# Nanobody variants against a DUF4176 domain-containing protein

The target was a DUF4176 domain-containing protein from Collinsella.

Target sequence, numbered from the first residue shown: MLCMVTTDDWLPIGSVVYVGGFEDPVMIVGYLGSDAGGGKVWDCFARRYPSGWSPDESDVMFDRDAIEGVLALGYQDEQFAALVDRLDALASELKGAAGPAGEGEAAR

Starting nanobody, also numbered straight along the chain rather than by an antibody scheme: EVQLVESGGGLVQAGGSLRLSCVASGITLSDSINAWYRQPPGNERDWVATIFGDFATYADSVKGRFTVSRDNAKNTLYLQMNSLEPEDTATYYCWDRGAGIWGQGTLVTVSS

Backbone model:
Amino acid sequence: MLCMVTTDDWLPIGSVVYVGGFEDPVMIVGYLGSDAGGGKVWDCFARRYPSGWSPDESDVMFDRDAIEGVLALGYQDEQFAALVDRLDALASELKGAAGPAGEGEAAR
Amino acid sequence: EVQLVESGGGLVQAGGSLRLSCVASGITLSDSINAWYRQPPGNERDWVATIFGDFATYADSVKGRFTVSRDNAKNTLYLQMNSLEPEDTATYYCWDRGAGIWGQGTLVTVSS
């Protein structure tokens, strides 16, 4: 039986996903931050699979609606479930009226 | 030769259903990432759904209405489309990441 995932789901860190417009899979490592230029708040930060961290590569940043496939889910427990509740509230606050155009991750 | 061939498109009224098929030859779909994309008239190709291992992933616009599945014995990817809306009008393509190939597409037209 297939696990159904939609792009409005928060996925645990360690999840490996395929993001539209990006050739290789990425592993989610964090949530709700901005790049060095500031401004836009992204849902997710990730590192490239399979290499992971590299001193000369920056994080891959994307919103959840750019996820185009799930290859593996990270570890989940009650702490993650509690985090998801906070992430929903915090994302709503930080991205609130983010503008009529929406900043979607056009990376599709 | 390696091919993906979509079929099952057609004209349907809003609220209707269609089932698309994508038959693969020359490659095996199992253990690869397979997906459906669609290209609305005059627009870019948009992702619809992906199946890999135990996971099916859906774009928000189709969740609850579309179901992706795969029959490995028939080497065939399916997309069941229910509660169709005019916005679902597009050419639908299947894709296999392992081989990096697309099918030629099947047209779905949803009339209001």

Every structure and every binding outcome described here came from a structure prediction model, not from an experiment.

## 1. A56V/Y58P

Both replacements fell in CDR2 of the starting design, the first template. Binder Ala56 packed on target Leu2 and shared backbone hydrogen bonds with Cys3 and Val5. Binder Tyr58 packed on Met4 and made backbone hydrogen bonds with Val5 and Thr7.

Computed binding went down sharply, so the template stayed. The model no longer placed the loop reliably, leaving no new contacts to read. Proline's limited capacity for backbone hydrogen bonding may have hurt at 58, though the pair was not separated.

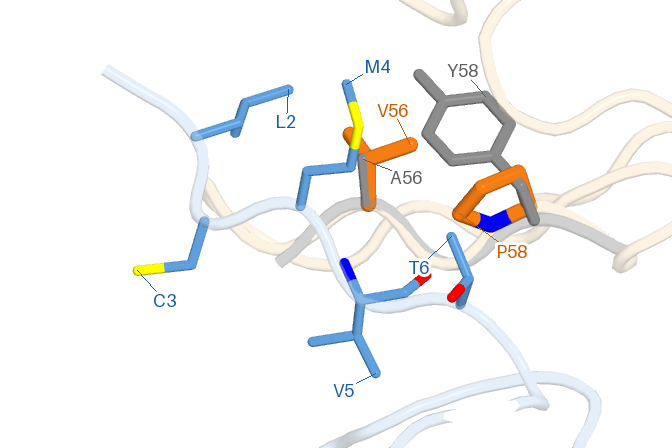
The A56V/Y58P variant laid onto the template's pose, with old side chains gray, new ones orange and target residues Leu2 to Thr6 blue. Throughout, dashed lines are the polar contacts of just the one model drawn; the text follows the consensus of the predictions, so the two can differ.

## 2. F55I

Binder Phe55, in CDR2, packed on a largely aliphatic stretch of the target: Cys3, Val70, Leu71, Ala72 and Leu73.

The variant ranked better and became the template. Ile55 kept only Val70 and Ala72, while binder Thr57 now also packed on Val70. Binder Asp60 exchanged its side-chain hydrogen bond to Thr7 for one from its backbone. A smaller aliphatic side chain probably suited this patch, although the shorter contact list does not itself explain the gain.

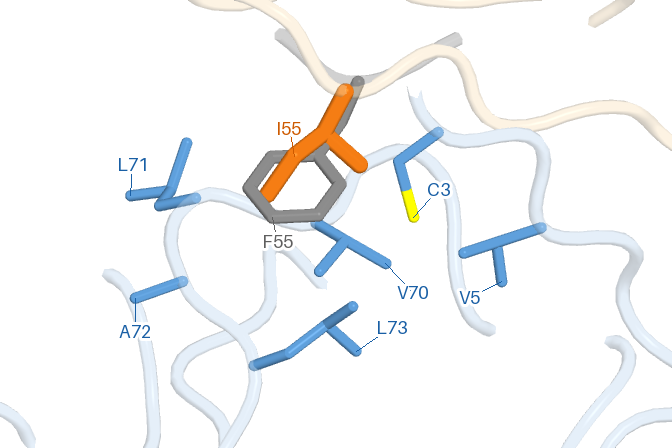
The F55I replacement beside target residues Cys3, Val5 and Val70 to Leu73.

## 3. T57M

Binder Thr57, next along CDR2, packed on target Val5, Gly69 and Val70, and its side chain hydrogen-bonded to the backbone of Val70.

The predicted effect was strongly negative, and the template was kept. Met57 packed on Val5, Thr7, Ile67 and Gly69, but the hydrogen bond was gone. Methionine's side chain has no hydroxyl to replace threonine's, which likely cost more than the added hydrophobic contact returned.

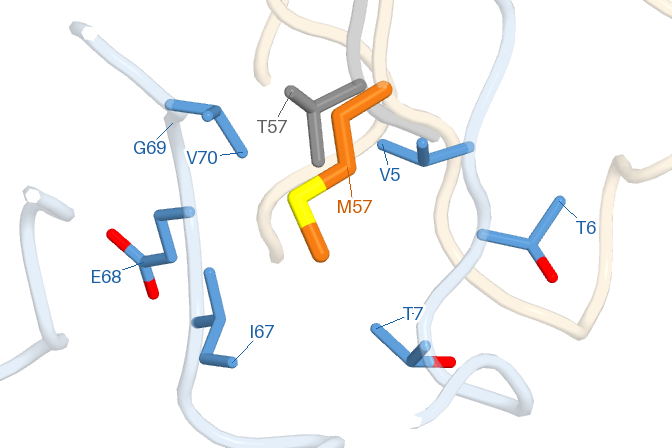
The T57M replacement among target residues Val5 to Thr7 and Ile67 to Val70.

## 4. A56W/T57M

This variant paired T57M with a large aromatic residue at 56. In the template, binder Ala56 held backbone hydrogen bonds with target Cys3 and Val5; Thr57 had the contacts described above.

It ranked far worse than the template, which remained in place. Neither new side chain could be placed with confidence. T57M alone had already been predicted to be very damaging, so the result says little about Trp56.

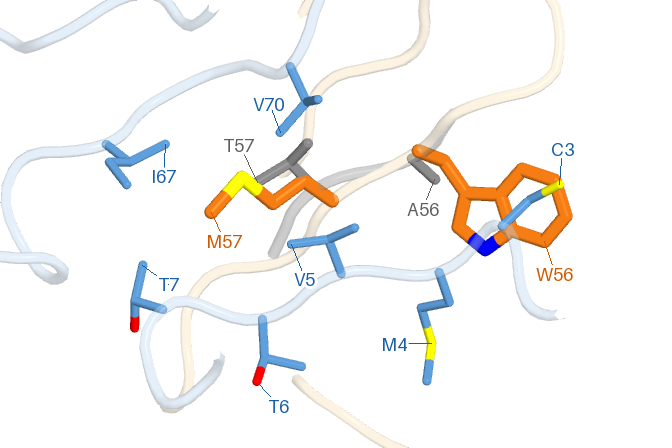
The A56W/T57M replacements near target residues Cys3 to Thr7, Ile67 and Val70.

## 5. Y58F

This replacement removed only the hydroxyl of binder Tyr58, which packed on target Met4 and paired through its backbone with Val5 and Thr7.

Predicted binding was essentially unchanged, and the template was retained. Phe58 reproduced all of those contacts. The hydroxyl therefore appeared to add little here.

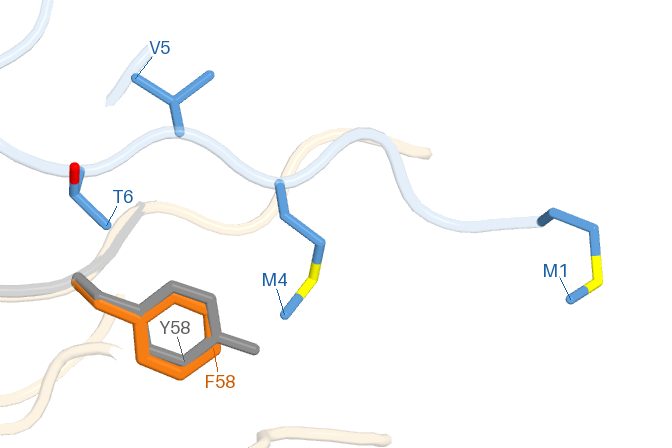
The Y58F replacement beside target residues Met1, Met4, Val5 and Thr6.

## 6. A56W/Y58V

Here Trp56 was combined with a small branched residue at 58. Binder Ala56 contributed backbone hydrogen bonds to target Cys3 and Val5; binder Tyr58 contributed its own to Val5 and Thr7, plus packing on Met4.

Computed binding dropped heavily, and the template did not change. Trp56 packed on Leu2 and Met4 and kept its backbone bonds, but Val58 lost all steady contact. Nearby, Thr57 lost its hydrogen bond to the backbone of Val70, and binder Trp47 came off Thr7. Trp56's bulk may have disturbed the loop, but Val58 could equally be responsible.

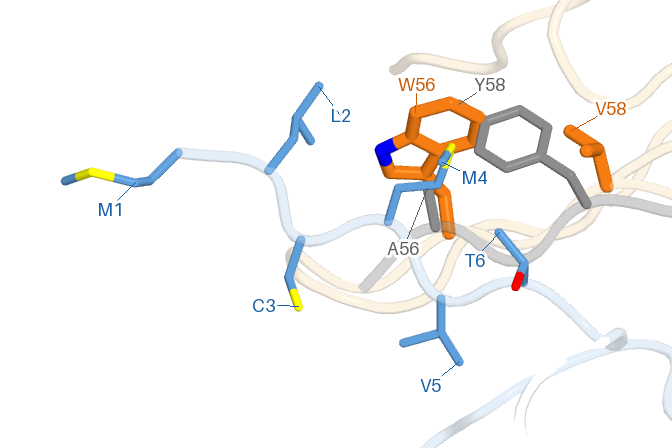
The A56W/Y58V replacements along target residues Met1 to Thr6.

## 7. F52H/A56P

Binder Phe52, in CDR2, packed on target Leu71. Ala56 again supplied backbone hydrogen bonds to Cys3 and Val5.

The predicted effect was strongly negative, so the template stood. The model settled on no dependable placement for either new residue. Proline is poorly suited to a position that relies on backbone hydrogen bonds, a plausible cause that this pair cannot isolate from the change at 52.

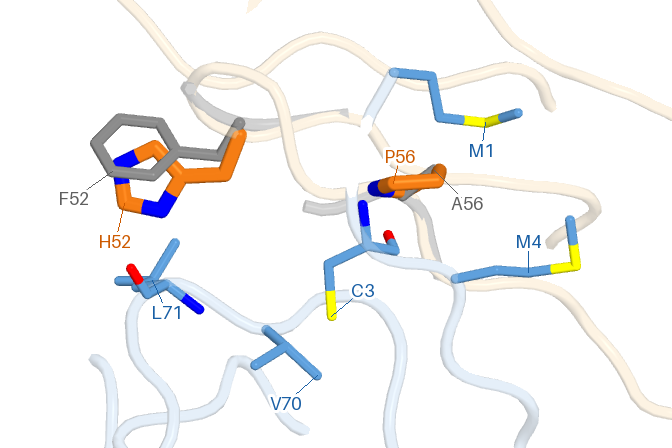
The F52H/A56P variant laid onto the template's pose, near target residues Met1, Cys3, Met4, Val70 and Leu71.

## 8. R97W

Binder Arg97, in CDR3, used its side chain to hydrogen-bond to the backbone of target Glu23.

This variant ranked far worse, and the template was kept. Trp97 had no reliably modelled position. Losing arginine's positive charge beside an acidic part of the target may have contributed.

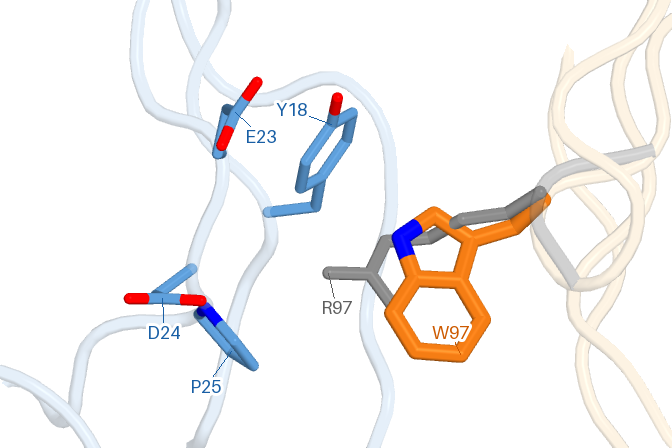
The R97W variant laid onto the template's pose, near target residues Tyr18 and Glu23 to Pro25.

## 9. A56V

This variant tested valine alone at 56, where binder Ala56 made backbone hydrogen bonds with target Cys3 and Val5.

Computed binding neither rose nor fell appreciably; the template stayed as it was. Val56 kept both partners and added packing on Leu2. The modest increase in size seemed to be tolerated without a clear benefit.

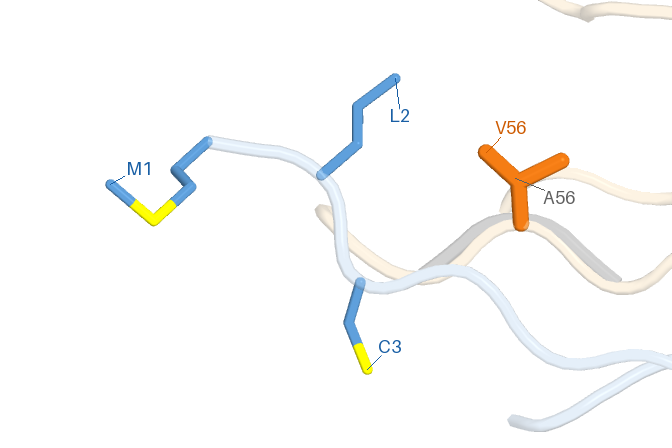
The A56V replacement beside target residues Met1, Leu2 and Cys3.

## 10. Y58A

This replacement cut binder Tyr58 back to a methyl group. The tyrosine packed on target Met4, and its backbone bonded to Val5 and Thr7.

Predicted binding went up, and this variant became the template, now carrying Ile55 and Ala58. Ala58 kept the backbone bonds but not the packing; binder Ala56 packed on Met4 instead, while Thr57 lost its packing on Val5. The large ring at 58 was apparently dispensable.

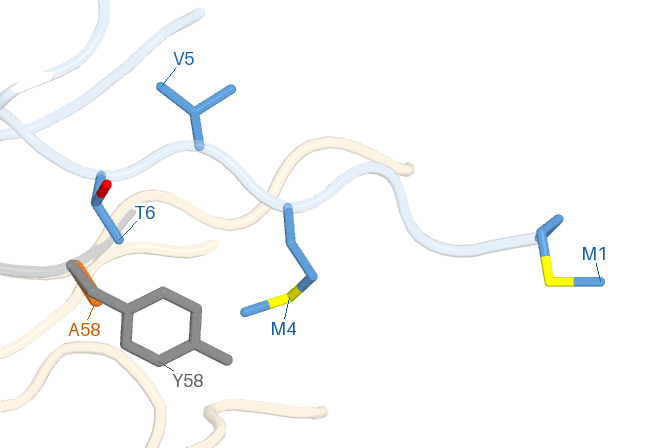
The Y58A replacement beside target residues Met1, Met4, Val5 and Thr6.

## 11. D54S/A59T

Binder Asp54 made a backbone hydrogen bond with target Cys3, and binder Ala59 only grazed Thr7. Both sit in CDR2.

The variant ranked level with the template, which was not replaced. Ser54 preserved the bond to Cys3, Thr59 still just grazed Thr7, and Thr57 regained packing on Val5. Because the contact at 54 ran through the backbone, the aspartate's charge may have mattered little.

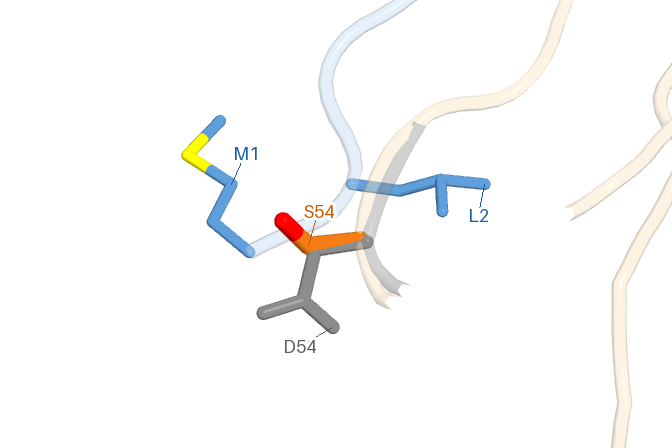
The D54S replacement near target residues Met1 and Leu2.

## 12. D54V/A56Q

Binder Asp54 still had its backbone bond with target Cys3. Ala56 now packed on Leu2 and Met4 as well as bonding through its backbone to Cys3 and Val5.

Computed binding went down sharply, and the template remained. Val54 gained packing on Met1 and Leu2 and kept its bond. Gln56 kept its backbone bonds and Met4 but lost Leu2, as did binder Ile51; Asp60 no longer packed on Asp8. Glutamine's polarity may have fitted poorly beside these hydrophobic residues, but the pair leaves that open.

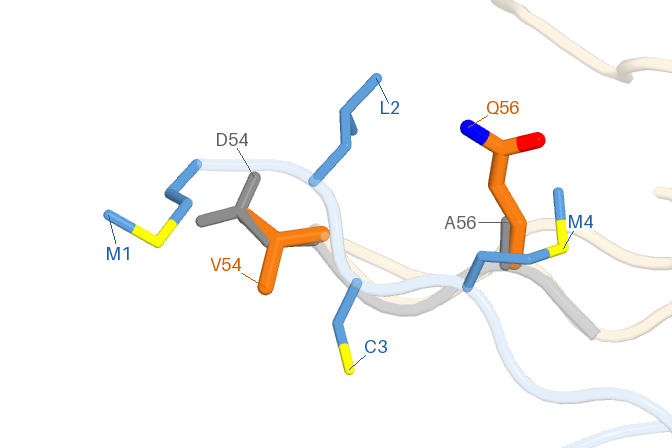
The D54V/A56Q replacements along target residues Met1 to Met4.

## 13. I55V/A56Y

Binder Ile55 packed on target Val70 and Ala72, while Ala56 packed on Leu2 and Met4 and held its backbone bonds to Cys3 and Val5.

The predicted effect was strongly negative; the template was unchanged. Neither new residue was positioned confidently, so no contacts explain the fall. Tyrosine's bulk in place of alanine is one possible cause.

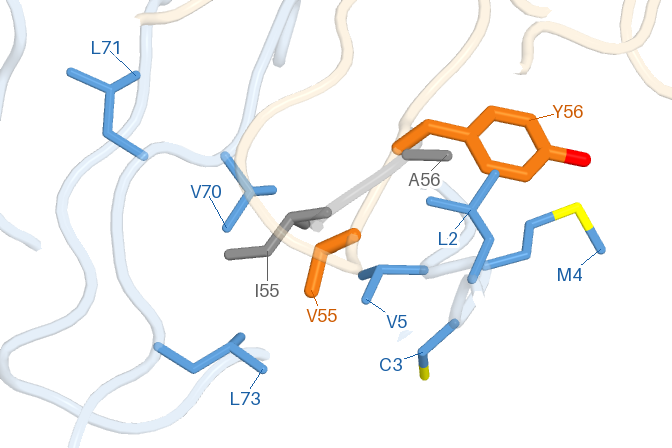
The I55V/A56Y replacements near target residues Leu2 to Val5, Val70, Leu71 and Leu73.

## 14. F52Y/A56V

Binder Phe52 packed on target Leu71. Ala56 combined packing on Leu2 and Met4 with backbone bonds to Cys3 and Val5.

This variant ranked about equal to the template, which was kept. Both new residues reproduced the old contacts. Tyr52 retained an aromatic ring for Leu71, which may be why it was tolerated.

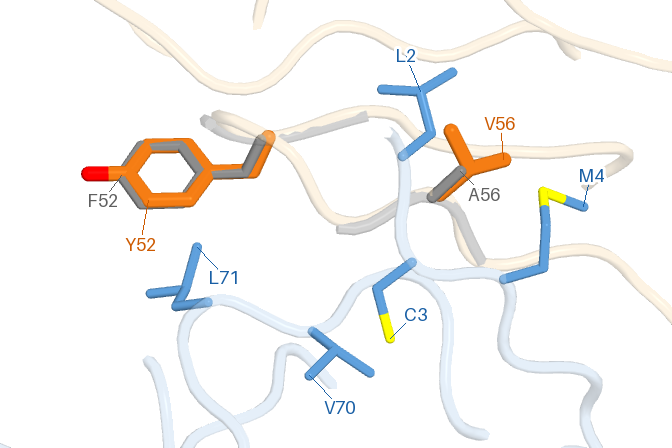
The F52Y/A56V replacements near target residues Leu2 to Met4, Val70 and Leu71.

## 15. A56V

Valine was tried alone at 56 again, this time beside Ala58. The binder's Ala56 had the same packing and backbone bonds as in the previous trial.

There was no meaningful predicted change, and the template held. Val56 kept every contact, though Ile51 lost its packing on Leu2. As before, the small aliphatic swap looked neutral.

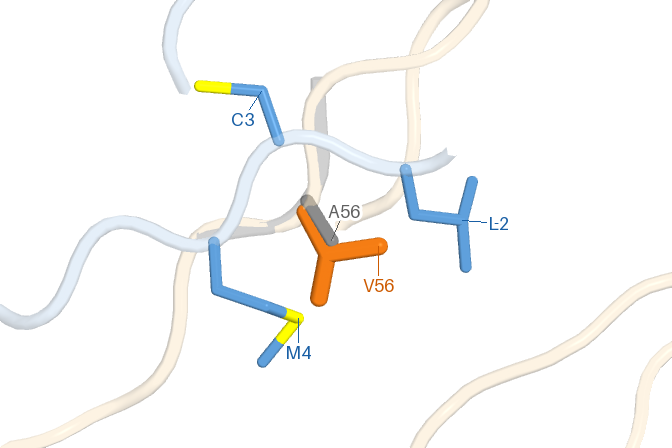
The A56V replacement beside target residues Leu2, Cys3 and Met4.

## 16. I51V/F52G

Binder Ile51, in CDR2, packed on target Leu2, and Phe52 packed on Leu71.

The variant ranked worse, so the template stayed. Val51 still packed on Leu2, but Gly52 only skimmed Val70 and Leu71. Ile55 gained Leu73, and Ala56 lost Met4. Glycine has no side chain with which to cover Leu71, the likeliest weakness, though the changes were made together.

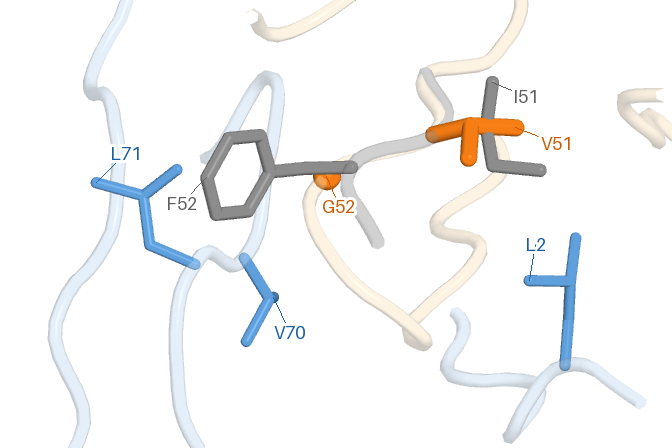
The I51V/F52G replacements near target residues Leu2, Val70 and Leu71.

## 17. A56V/T57S

Binder Ala56 packed on target Leu2 and Met4 with backbone bonds to Cys3 and Val5. Thr57 packed on Gly69 and Val70, and its side chain hydrogen-bonded to the backbone of Val70.

Computed binding went up, making this the template, with Val56 and Ser57 added. Val56 matched the old contacts; Ser57 kept the hydrogen bond and Val70 but not Gly69. Serine retained the useful hydroxyl. A56V alone had been neutral, so Ser57 may have mattered, but it was never tested by itself.

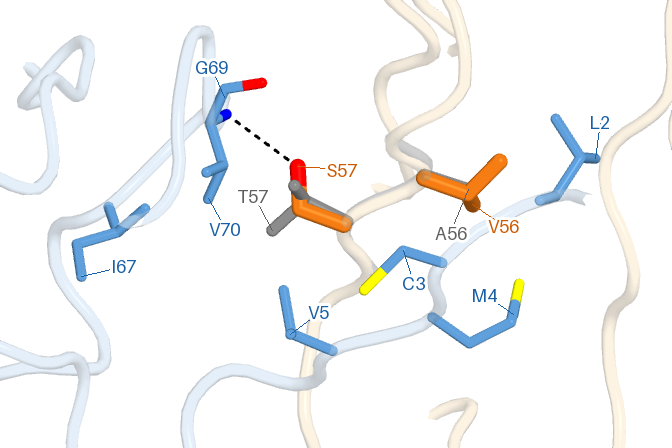
The A56V/T57S replacements near target residues Leu2 to Val5, Ile67, Gly69 and Val70.

## 18. V56E/A58V

Binder Val56 packed on target Leu2 and Met4 and bonded through its backbone to Cys3 and Val5. Ala58 had backbone bonds with Val5 and Thr7.

This variant ranked far worse, leaving the template in place. Glu56 and Val58 kept those contacts, Val58 added packing on Thr6, and Ser57 lost its packing on Val70. A negative charge against Leu2 and Met4 was probably unfavorable, but Val58's share is unknown.

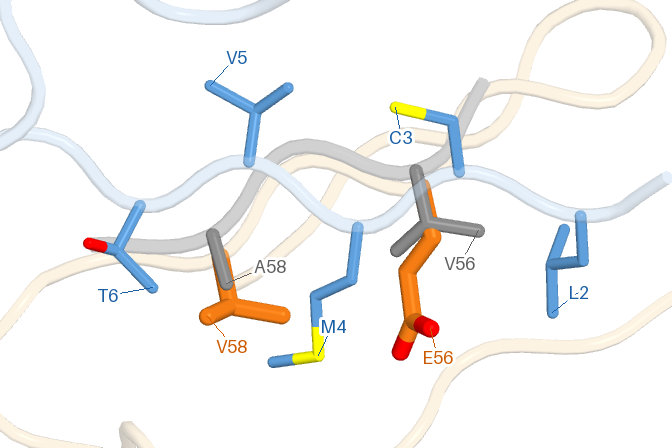
The V56E/A58V replacements along target residues Leu2 to Thr6.

## 19. I33A/N34L

These replacements moved to CDR1. Binder Ile33 packed on target Tyr18 and Leu71; Asn34 had no steady contact with the target.

The predicted effect was positive, and the variant became the template. Ala33 merely brushed Tyr18 and Leu71, and Leu34 still made no steady contact. The contacts do not explain the improvement, nor can it be assigned to either replacement.

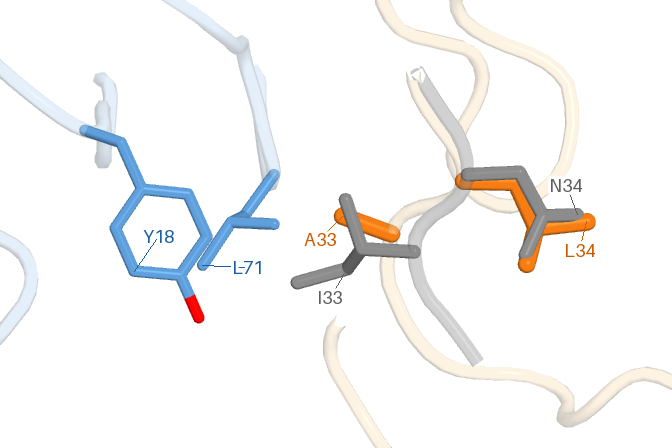
The I33A/N34L replacements near target residues Tyr18 and Leu71.

## The final design

The last template was the best overall, ranking far better than the starting design in the predictions. It combined I33A, N34L, F55I, A56V, T57S and Y58A.

Final nanobody sequence: EVQLVESGGGLVQAGGSLRLSCVASGITLSDSALAWYRQPPGNERDWVATIFGDIVSAADSVKGRFTVSRDNAKNTLYLQMNSLEPEDTATYYCWDRGAGIWGQGTLVTVSS

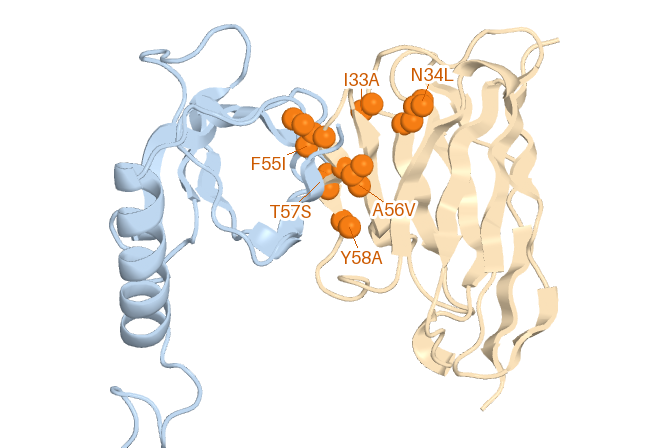
The whole final complex, with the target pale blue, the binder pale orange and the side chains that differ from the start shown as orange spheres.

## What this target wants from a binder

The predictions favor a CDR2 that runs along target residues Cys3 to Thr7 through backbone hydrogen bonds from binder positions 54, 56 and 58. Side chains there should leave that pairing intact. Position 56 accepted alanine or valine; tryptophan, tyrosine, glutamine, glutamate and proline appeared only in pairs that fell sharply, so their individual costs are uncertain. At 58, alanine beat tyrosine, and phenylalanine merely matched it. Proline and valine there also belonged only to failing pairs.

Position 57 needs a small hydroxyl side chain to reach the backbone of Val70: threonine and serine kept that bond, while methionine alone lost it and was predicted to be far worse. At 55, isoleucine was favored over phenylalanine against Val70 and Ala72. At 52, an aromatic ring suits Leu71; histidine and glycine are doubtful, having been tested only in pairs.

Arg97 is worth keeping. Its replacement by tryptophan was strongly unfavorable, and in the final model it hydrogen-bonded to and packed on Tyr18. Binder Tyr37, Trp47 and Thr50 hydrogen-bonded around Glu68, and Lys63 formed a salt bridge with Asp8; none was varied, so retaining them is the cautious choice. Asp60 sits close to the like-charged Asp8, an untested liability. The CDR1 pair Ala33 and Leu34 is favored together, for reasons still unclear.